Engineer: The target is a PD-(D/E)XK nuclease domain-containing protein from Thermaceae.

Target sequence: MSASLRERIKFLLEQILKNCGLNDYVVQEEYLSPLGSAIRETGRRVDIAVLRKENGELKPYLYIECKEQKTSGSAEDKLFRALEEAKRDRLLGVHSIVVFSGAGFRQSYERWAMVEGFVREEYADLWFKRFFCRE

Starting minibinder: MRVLRLSEIEVDREYIRVRPDGERELIRVVEKIDGSGRDPDVYMFYRADGTLHIAEDLQIIPVEDVRRR

In silico complex, binder last:
Amino acid sequence: MSASLRERIKFLLEQILKNCGLNDYVVQEEYLSPLGSAIRETGRRVDIAVLRKENGELKPYLYIECKEQKTSGSAEDKLFRALEEAKRDRLLGVHSIVVFSGAGFRQSYERWAMVEGFVREEYADLWFKRFFCRE
Amino acid sequence: MRVLRLSEIEVDREYIRVRPDGERELIRVVEKIDGSGRDPDVYMFYRADGTLHIAEDLQIIPVEDVRRR
């Protein structure tokens, strides 16, 4: 299936939450963050947000950005911006990761991303299981 | 400084990860996956700030090696 990275990650995440019996989470796409943006005045729209039910309210819990580059291109520059936004989210109390995929990333960018804490798509399953399903 | 092999790293233990630029950080390893020589070894760990991280082919040394200096 030729679904986008965002679609594949959303599907994976929802399956994991279901299989672990976790009913307190709501998954939303293209979520306008109440935290705003580090850089853009128009705010920050997160590819996938996991909201957690707390005392009848939904609060941001985990943000996930999805960066896919199937062929060589200009998306690599956006990894730096995504990292800075993720760091700001964490400072403001929301977990935040960037998931990346695609043969189009240069190897040096992939190595840098892994060092900085980005999650390669192949490892997203493990990451979500550890993060949400802690046993 | 002694870089640990995958077989010497225990899950749920603290270690020092040496980044490519030489900076050192305390981590707690929670999972390791043997690449079996063909693929890279993969580690899942928490950083000191509580962030969960997955990375390949980490340079990992014992905490006590840092403290002996």
């Amino acid at each position: 299936m030729s679904a986008s990275l965002r679609e594949r990650i959303k599907f994976l995440l929802e399956q994991i939450l279901k299989n672990c019996g976790l009913n307190d989470y709501v998954v939303q796409e293209e979520y306008l963050s109440p935290l705003g943006s580090a850089i853009r005045e128009t705010g920050r729209r997160v590819d996938i947000a996991v909201l957690r039910k707390e005392n009848g309210e939904l609060k941001p819990y985990l943000y996930i950005e999805c960066k896919e580059q199937k062929t060589s291109g200009s998306a690599e520059d956006k990894l730096f911006r995504a990292l800075e936004e993720a760091k700001r989210d964490r400072l403001l109390g929301v977990h935040s990761i960037v998931v990346f995929s695609g043969a189009g990333f240069r190897q040096s960018y992939e190595r840098w991303a892994m060092v900085e804490g980005f999650v390669r798509e192949e490892y997203a399953d493990l990451w979500f299981k550890r993060f949400f399903c802690r046993e | 400084m002694r870089v640990l092999r995958l077989s010497e790293i225990e899950v749920d233990r603290e270690y020092i990860r040496v980044r490519p630029d030489g900076e050192r950080e305390l981590i707690r390893v929670v999972e390791k996956i043997d690449g079996s020589g063909r693929d890279p070894d993969v580690y899942m760990f928490y950083r000191a700030d509580g962030t969960l991280h997955i990375a390949e082919d980490l340079q990992i040394i014992p905490v006590e090696d840092v403290r002996r200096r």

All structures and changes in binding here are computed, not measured.

Should I54Y+E56D go into the affinity-maturation round?

Analyst: No, it is predicted to undermine binding badly. The binder's I54 rests against the target's Y123 and W127, while its E56 forms a salt bridge with target R120, hydrogen-bonds to Y123 and touches M114. The mutant has no reliable docked position. Tyrosine may crowd the aromatic rings and the shorter aspartate may not reach its partners, but the effects can't be separated.

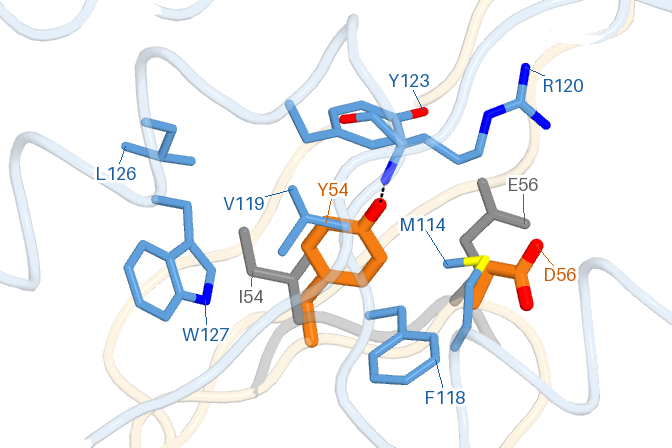
I54Y+E56D near target R120, Y123 and W127, with old side chains gray, new ones orange and target residues blue. Dashes in these pictures mark polar contacts in a single prediction; only those that persist from model to model count as bonds in the text.

Engineer: Could I33V+D57Q weaken the interaction with the target?

Analyst: Unlikely; the prediction is a stronger one. Binder I33 only grazes target L126, and neither V33 nor either residue at loop position 57 holds a lasting contact. Binder T51 gains packing against target R90, but the contacts don't really explain the improvement. Both mutations are carried forward as the best design so far.

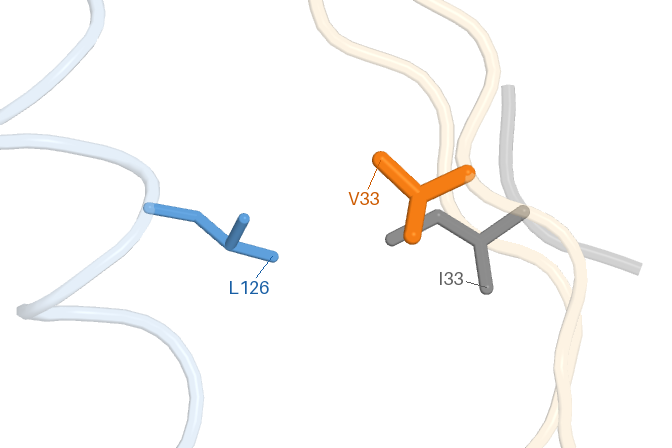
I33V beside target L126.

Engineer: Would P20V+V42I tighten or loosen the grip on the target?

Analyst: Loosen it considerably, by the prediction. Binder position 20 still meets target V115, and position 42 still meets target Y123, so no lost contact accounts for it. Proline may help shape its loop, or isoleucine may be slightly too large on the third strand.

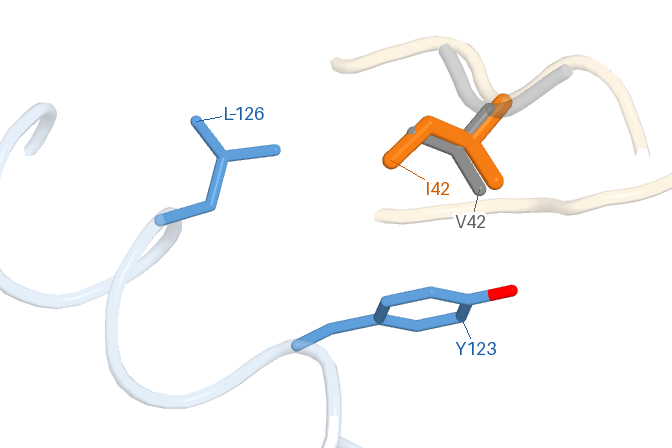
V42I near target Y123 and L126.

Engineer: If we make R47D+L52D on the best design so far, do we lose affinity?

Analyst: Yes, predicted affinity falls steeply. Binder R47 has no persistent contact, but L52, on the fourth strand, nestles against target W127, R130 and F131 and makes a backbone hydrogen bond to W127. The mutant cannot be placed with confidence. Putting a charge against those aromatic rings is probably costly, though the charge reversal at 47 may contribute.

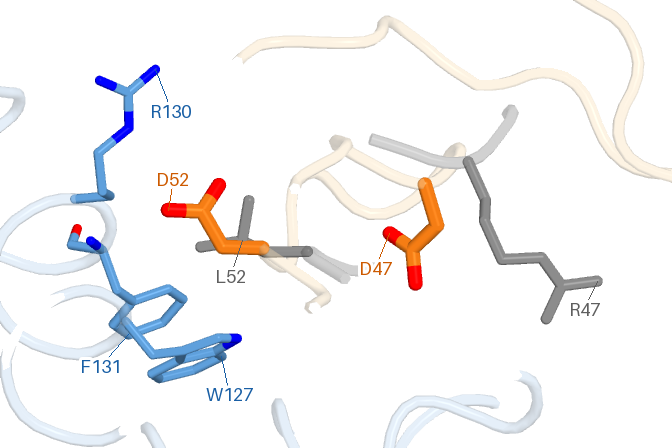
R47D+L52D with target W127, R130 and F131.

Engineer: I'm planning to introduce L52M+E56T. What happens to binding?

Analyst: It is expected to decrease sharply. Binder M52 keeps all of leucine's contacts. T56 still leans on target Y123, but loses the hydrogen bond to it, the R120 salt bridge and the M114 contact. Binder V30 also loses its backbone hydrogen bond to target R130. This points toward the short, uncharged threonine, without clearing methionine.

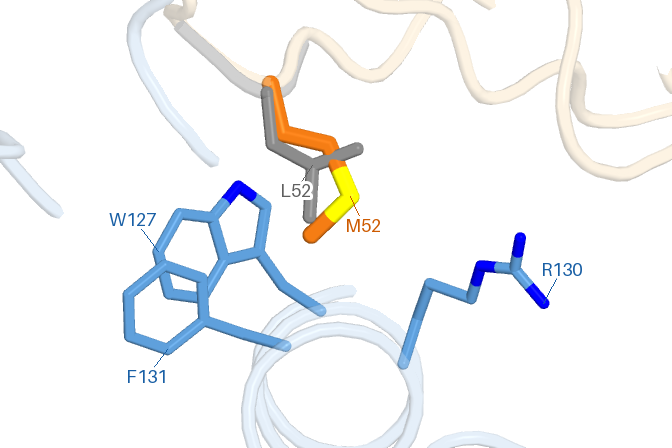
L52M against target W127, R130 and F131.

Engineer: Is complex formation favoured or disfavoured by G35E+L52G?

Analyst: Strongly disfavoured in the prediction, with no dependable bound arrangement. Binder G35 sits in a loop and makes no regular target contact. Glycine at 52 removes the side chain that covers target W127, R130 and F131 and may make the strand floppier, which seems the likelier cause.

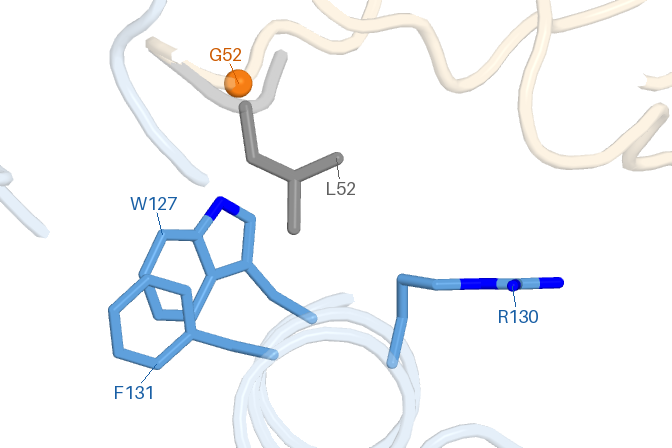
L52G laid onto the earlier design's pose, with target W127, R130 and F131.

Engineer: Does R19Y+Q57N belong in the affinity-maturation round?

Analyst: No, it seems to weaken binding greatly. Binder R19, on the first strand, pairs with target E116; tyrosine gives up that salt bridge and lies against target V115 instead. Binder R17 loses its hydrogen bond to V115's backbone, P20 its packing on V115, and T51 its contact with target R90. Position 57 stays unengaged, so the disturbance around 19 is the more plausible explanation.

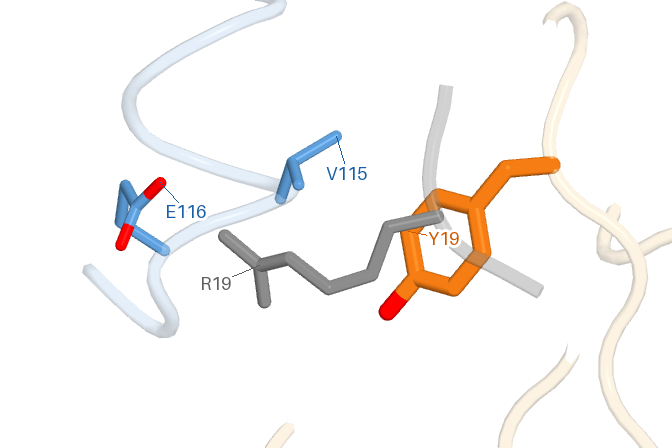
R19Y beside target V115 and E116.

Engineer: Could L52G+I54D weaken the interaction?

Analyst: Yes, it likely weakens it severely, and no credible docking emerges. These two binder side chains flank target W127, with L52 also reaching R130 and F131, and I54 reaching Y123. Removing one and making the other charged presumably strips the strand of its hydrophobic hold.

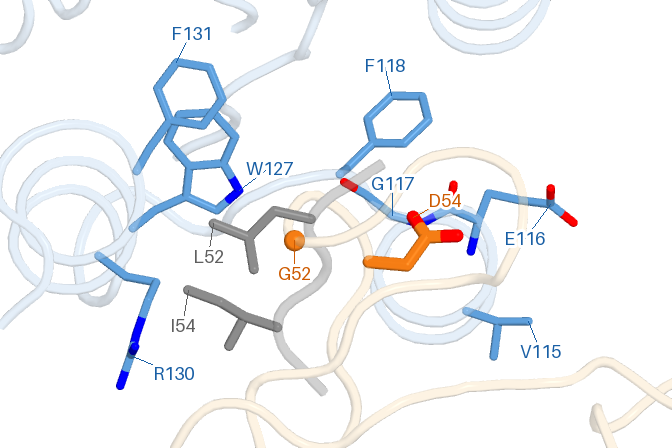
L52G+I54D laid onto the earlier design's pose, with target residues including W127, R130 and F131.

Engineer: Would R19Q+E56N tighten or loosen the grip?

Analyst: The modelled grip is much looser. Binder Q19 no longer engages target E116. N56 only brushes target M114 and Y123, without the R120 salt bridge or the Y123 hydrogen bond. Binder M44 picks up target W127, but that apparently cannot make up for replacing two charge pairs with shorter, neutral amides.

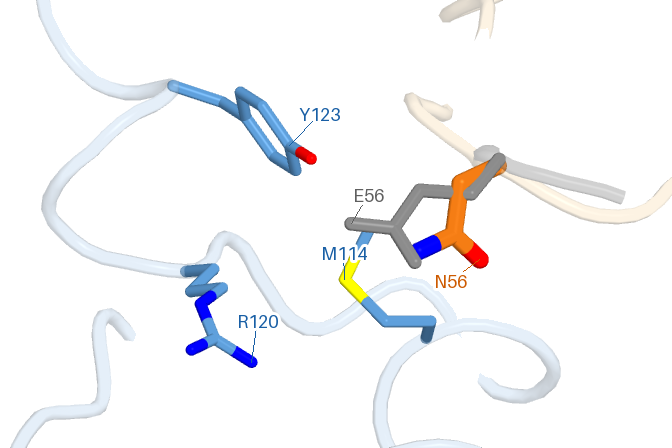
E56N near target M114, R120 and Y123.

Engineer: If we make L52I+E56L, do we lose affinity?

Analyst: Yes, a large loss is predicted, and the binder's placement becomes uncertain. Isoleucine at 52 stays hydrophobic but branches closer to the backbone, which may fit target W127, R130 and F131 poorly. Leucine at 56 can neither pair with target R120 nor hydrogen-bond to Y123 through its side chain. Either could be responsible.

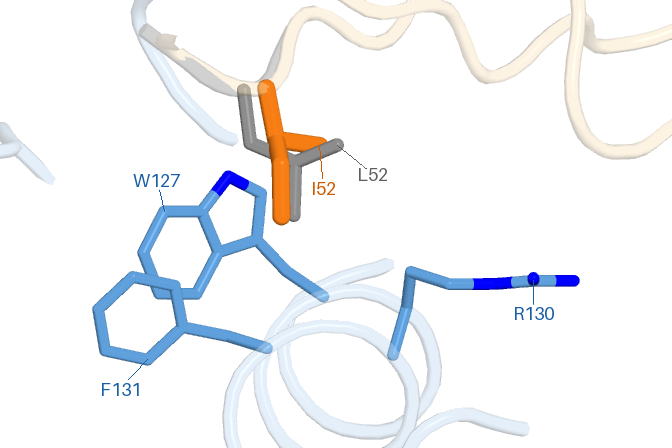
L52I with target W127, R130 and F131.

Engineer: Suppose I introduce P40E+V42T. What happens to binding?

Analyst: Computed binding decreases. Binder P40 skims target Y123, whereas E40 makes no stable contact. T42 still meets Y123, but puts a hydroxyl where valine offers a methyl. Binder R38 also comes close to target R120, a possible repulsion between positive charges, and the T51 contact with target R90 disappears.

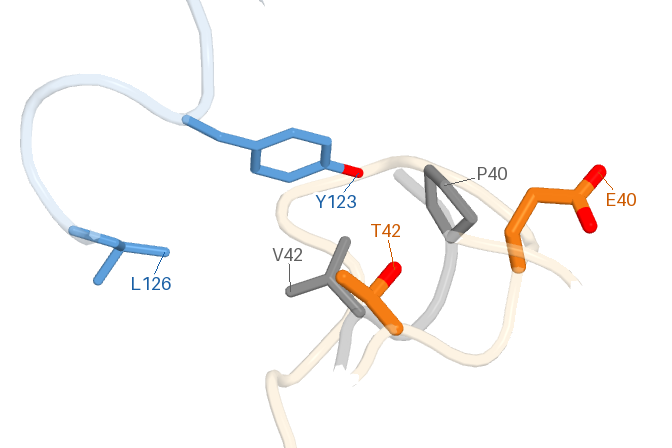
P40E+V42T near target Y123 and L126.

Engineer: Is complex formation favoured or disfavoured by V42G+I54M?

Analyst: Heavily disfavoured, according to the prediction, which finds no convincing complex. Binder V42 and I54 both press on target Y123 from neighbouring strands, and I54 also on W127. Glycine probably leaves a gap, while methionine is longer and more flexible than isoleucine. Both also remove the beta-branching that suits strands.

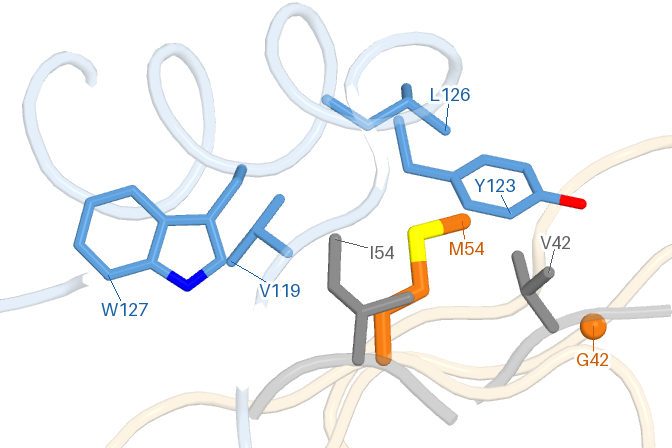
V42G+I54M with target V119, Y123, L126 and W127.

Engineer: Should I54V+A55D go into the affinity-maturation round?

Analyst: Yes, it is predicted to boost binding. Binder V54 keeps target Y123 and W127 and adds V119. A55 hardly reaches target M114, but D55 packs against it and forms a salt bridge with target R111. Binder R17 gains packing on target V115 and Q57 on R111, while E56 lets go of M114. The smaller valine may let the strand settle while aspartate adds a charge pair, though neither is tested alone. Both join the best design so far.

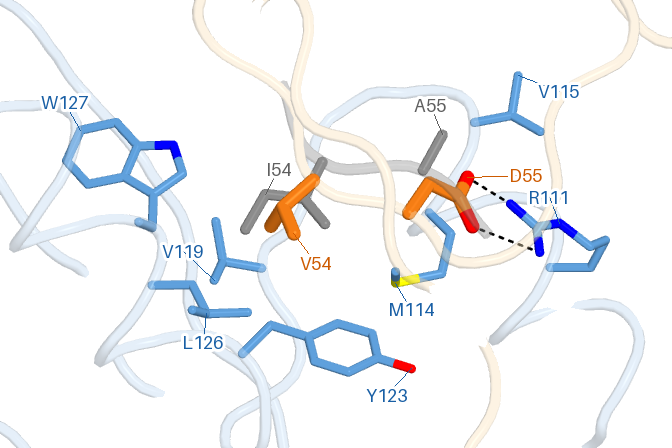
I54V+A55D with target R111, M114, V119, Y123 and W127.

Engineer: Could R47K+L52Y weaken the interaction?

Analyst: Yes, probably by a wide margin. Binder Y52 keeps the backbone hydrogen bond and the packing with target W127 and F131, but loses R130. K47 gives up arginine's faint touch on target E116. Binder R19 gains target V115, while V54 loses V119. The bulkier ring may be shifting the fourth strand.

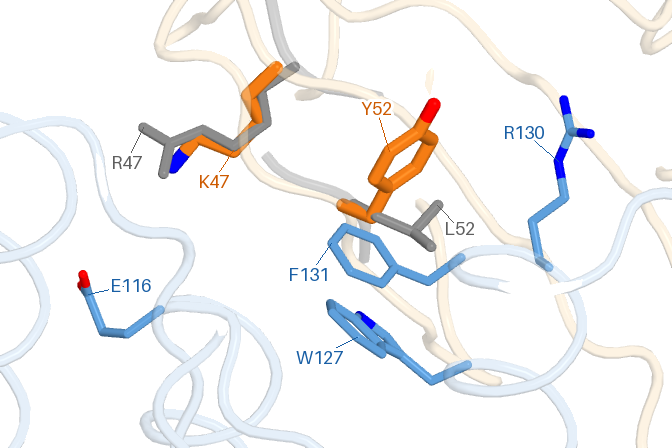
R47K+L52Y with target E116, W127, R130 and F131.

Engineer: Would R17K+L52Y tighten or loosen the grip?

Analyst: It should loosen it a great deal, and this time no trustworthy binding position appears. Binder R17 lies against target V115 and hydrogen-bonds to its backbone, which lysine may not reproduce without the flat guanidinium group. That could compound a poor fit of tyrosine at 52.

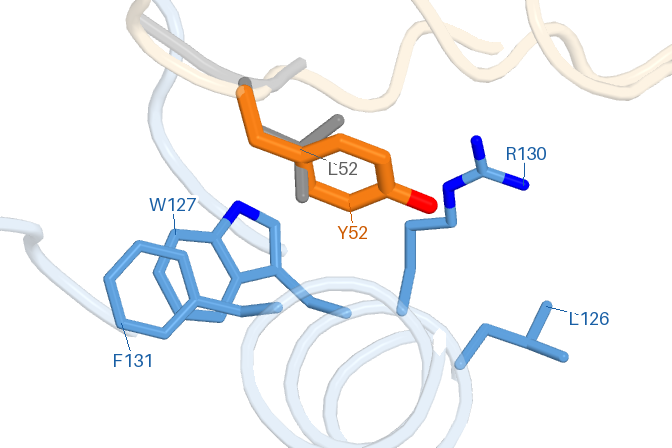
L52Y laid onto the earlier design's pose, with target L126, W127, R130 and F131.

Engineer: Do we lose affinity with V30Y+E56K?

Analyst: Yes, modelled affinity drops a long way. Binder Y30 still touches target R130, but valine's backbone hydrogen bond to it is gone. K56 keeps its packing on target Y123 while losing the hydrogen bond and the R120 salt bridge; a positive charge is unlikely to suit that arginine-bearing patch. Binder M44 gains target W127, and R17 loses its packing on V115.

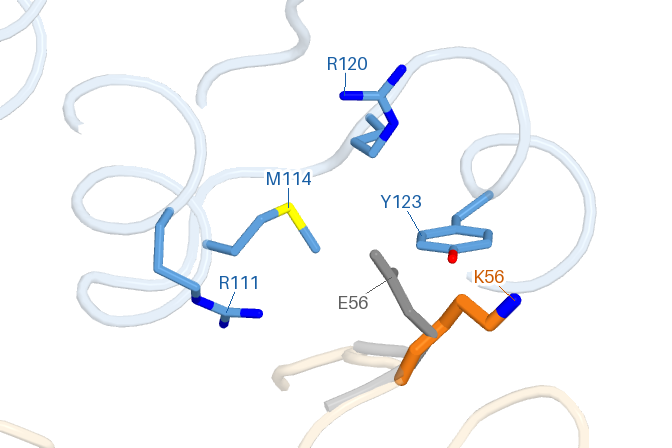
E56K near target R111, M114, R120 and Y123.

Engineer: I'm planning to introduce M44F+H53R. What happens to binding?

Analyst: The prediction is a steep decrease. Binder F44 keeps target L126 but trades R130 for W127. R53 stays against target G117, like histidine, and adds a hydrogen bond to E116's backbone, but brings its positive charge near target R90. Binder E56 regains target M114, while R17 loses both contacts with V115. Repulsion, the rigid ring, or both may displace the binder.

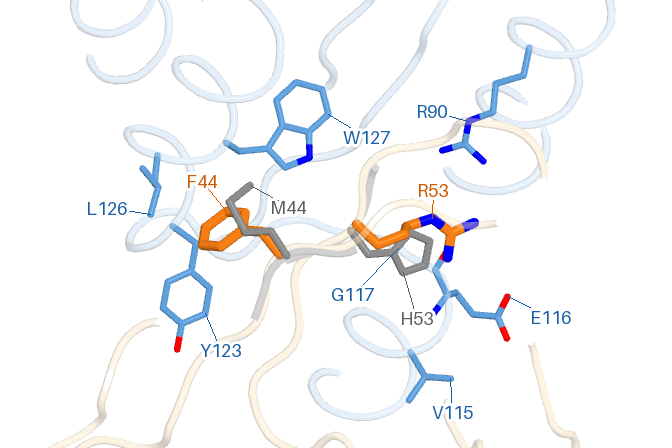
M44F+H53R with target R90, E116, G117, L126 and W127.

Engineer: Is complex formation favoured or disfavoured by V33R+L52F?

Analyst: Disfavoured, as computed. Binder V33 by now packs against target L126, which R33 scarcely touches. F52 keeps target W127 and R130 but loses F131. Binder R47 and H53 gain hydrogen bonds to the backbone of target E116 and M114, respectively. However, V30 loses its hydrogen bond to R130, M44 its packing there, and V54 its contact with V119. The larger side chains seem to rearrange the interface at a net cost.

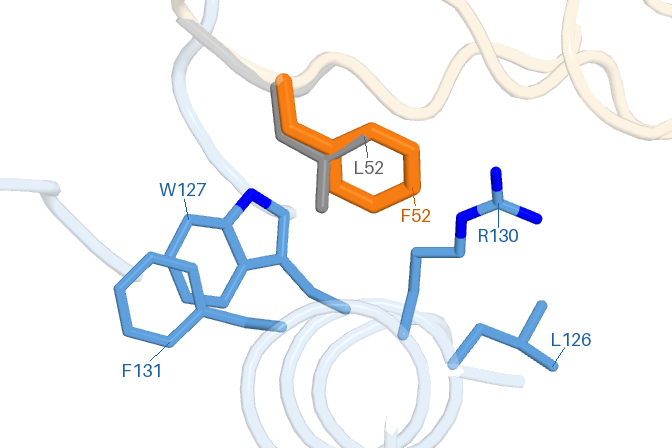
L52F with target L126, W127, R130 and F131.

Engineer: Should L6F+M44L go into the affinity-maturation round?

Analyst: Yes, it seems to strengthen binding. Binder position 6 lies in a loop with no consistent target contact before or after, and L44 meets target L126 and R130 just as methionine does. Leucine's lower flexibility might help, but the contacts don't explain the gain or say which mutation brings it. Both are kept.

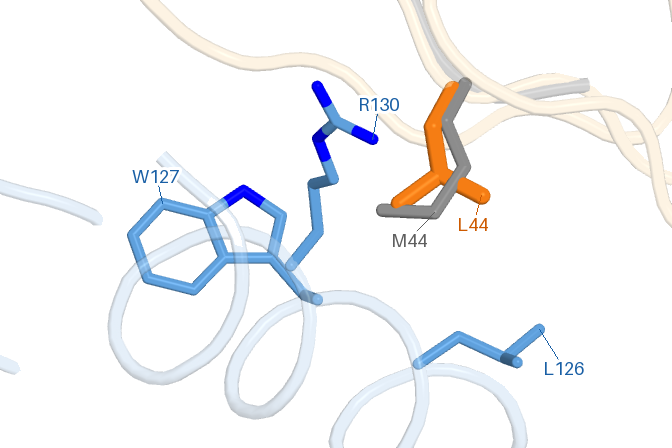
M44L near target L126, W127 and R130.

Engineer: Which design comes out best overall?

Analyst: The one carrying L6F+I33V+M44L+I54V+A55D+D57Q. It is predicted to bind far better than the start, with a confidently modelled interface.

Its sequence: MRVLRFSEIEVDREYIRVRPDGERELIRVVEKVDGSGRDPDVYLFYRADGTLHVDEQLQIIPVEDVRRR

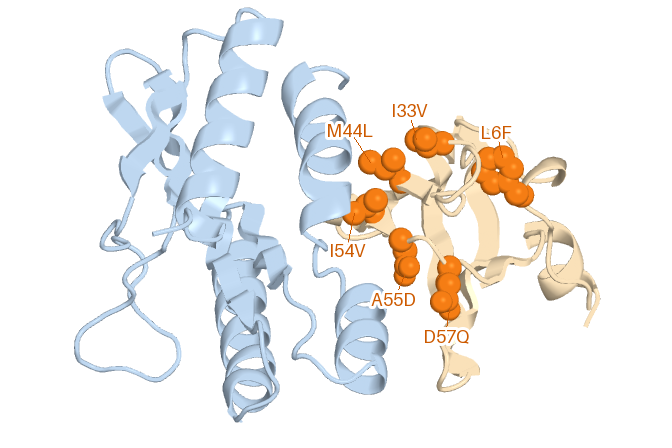
The whole final complex, with the target pale blue, the binder pale orange and the side chains that differ from the start as orange spheres.

Engineer: So what does this target want from a binder?

Analyst: The predictions favor compact aliphatic side chains, presented on strands, against the target's helical face of Y123, L126, W127, R130 and F131. Binder L52 and V54 sit at the centre, supported by V30, V33, V42 and L44, with backbone hydrogen bonds from L52 to target W127 and from V30 to R130.

Around that core, they favor complementary charges: binder E56 with target R120 and Y123, D55 with R111, and R19 with E116. Binder R17 and P20 cover target V115, H53 lies on G117, and Q57 rests on R111.

They disfavor aromatic rings, charges or glycine in the binder's hydrophobic core, losing the salt bridges at 19 and 56, and added positive charge near target R90 or R120. Every mutant that replaces L52, V42 or E56 is predicted to bind worse, even with conservative substitutions. Because all mutations come in pairs, each position's preference remains an inference.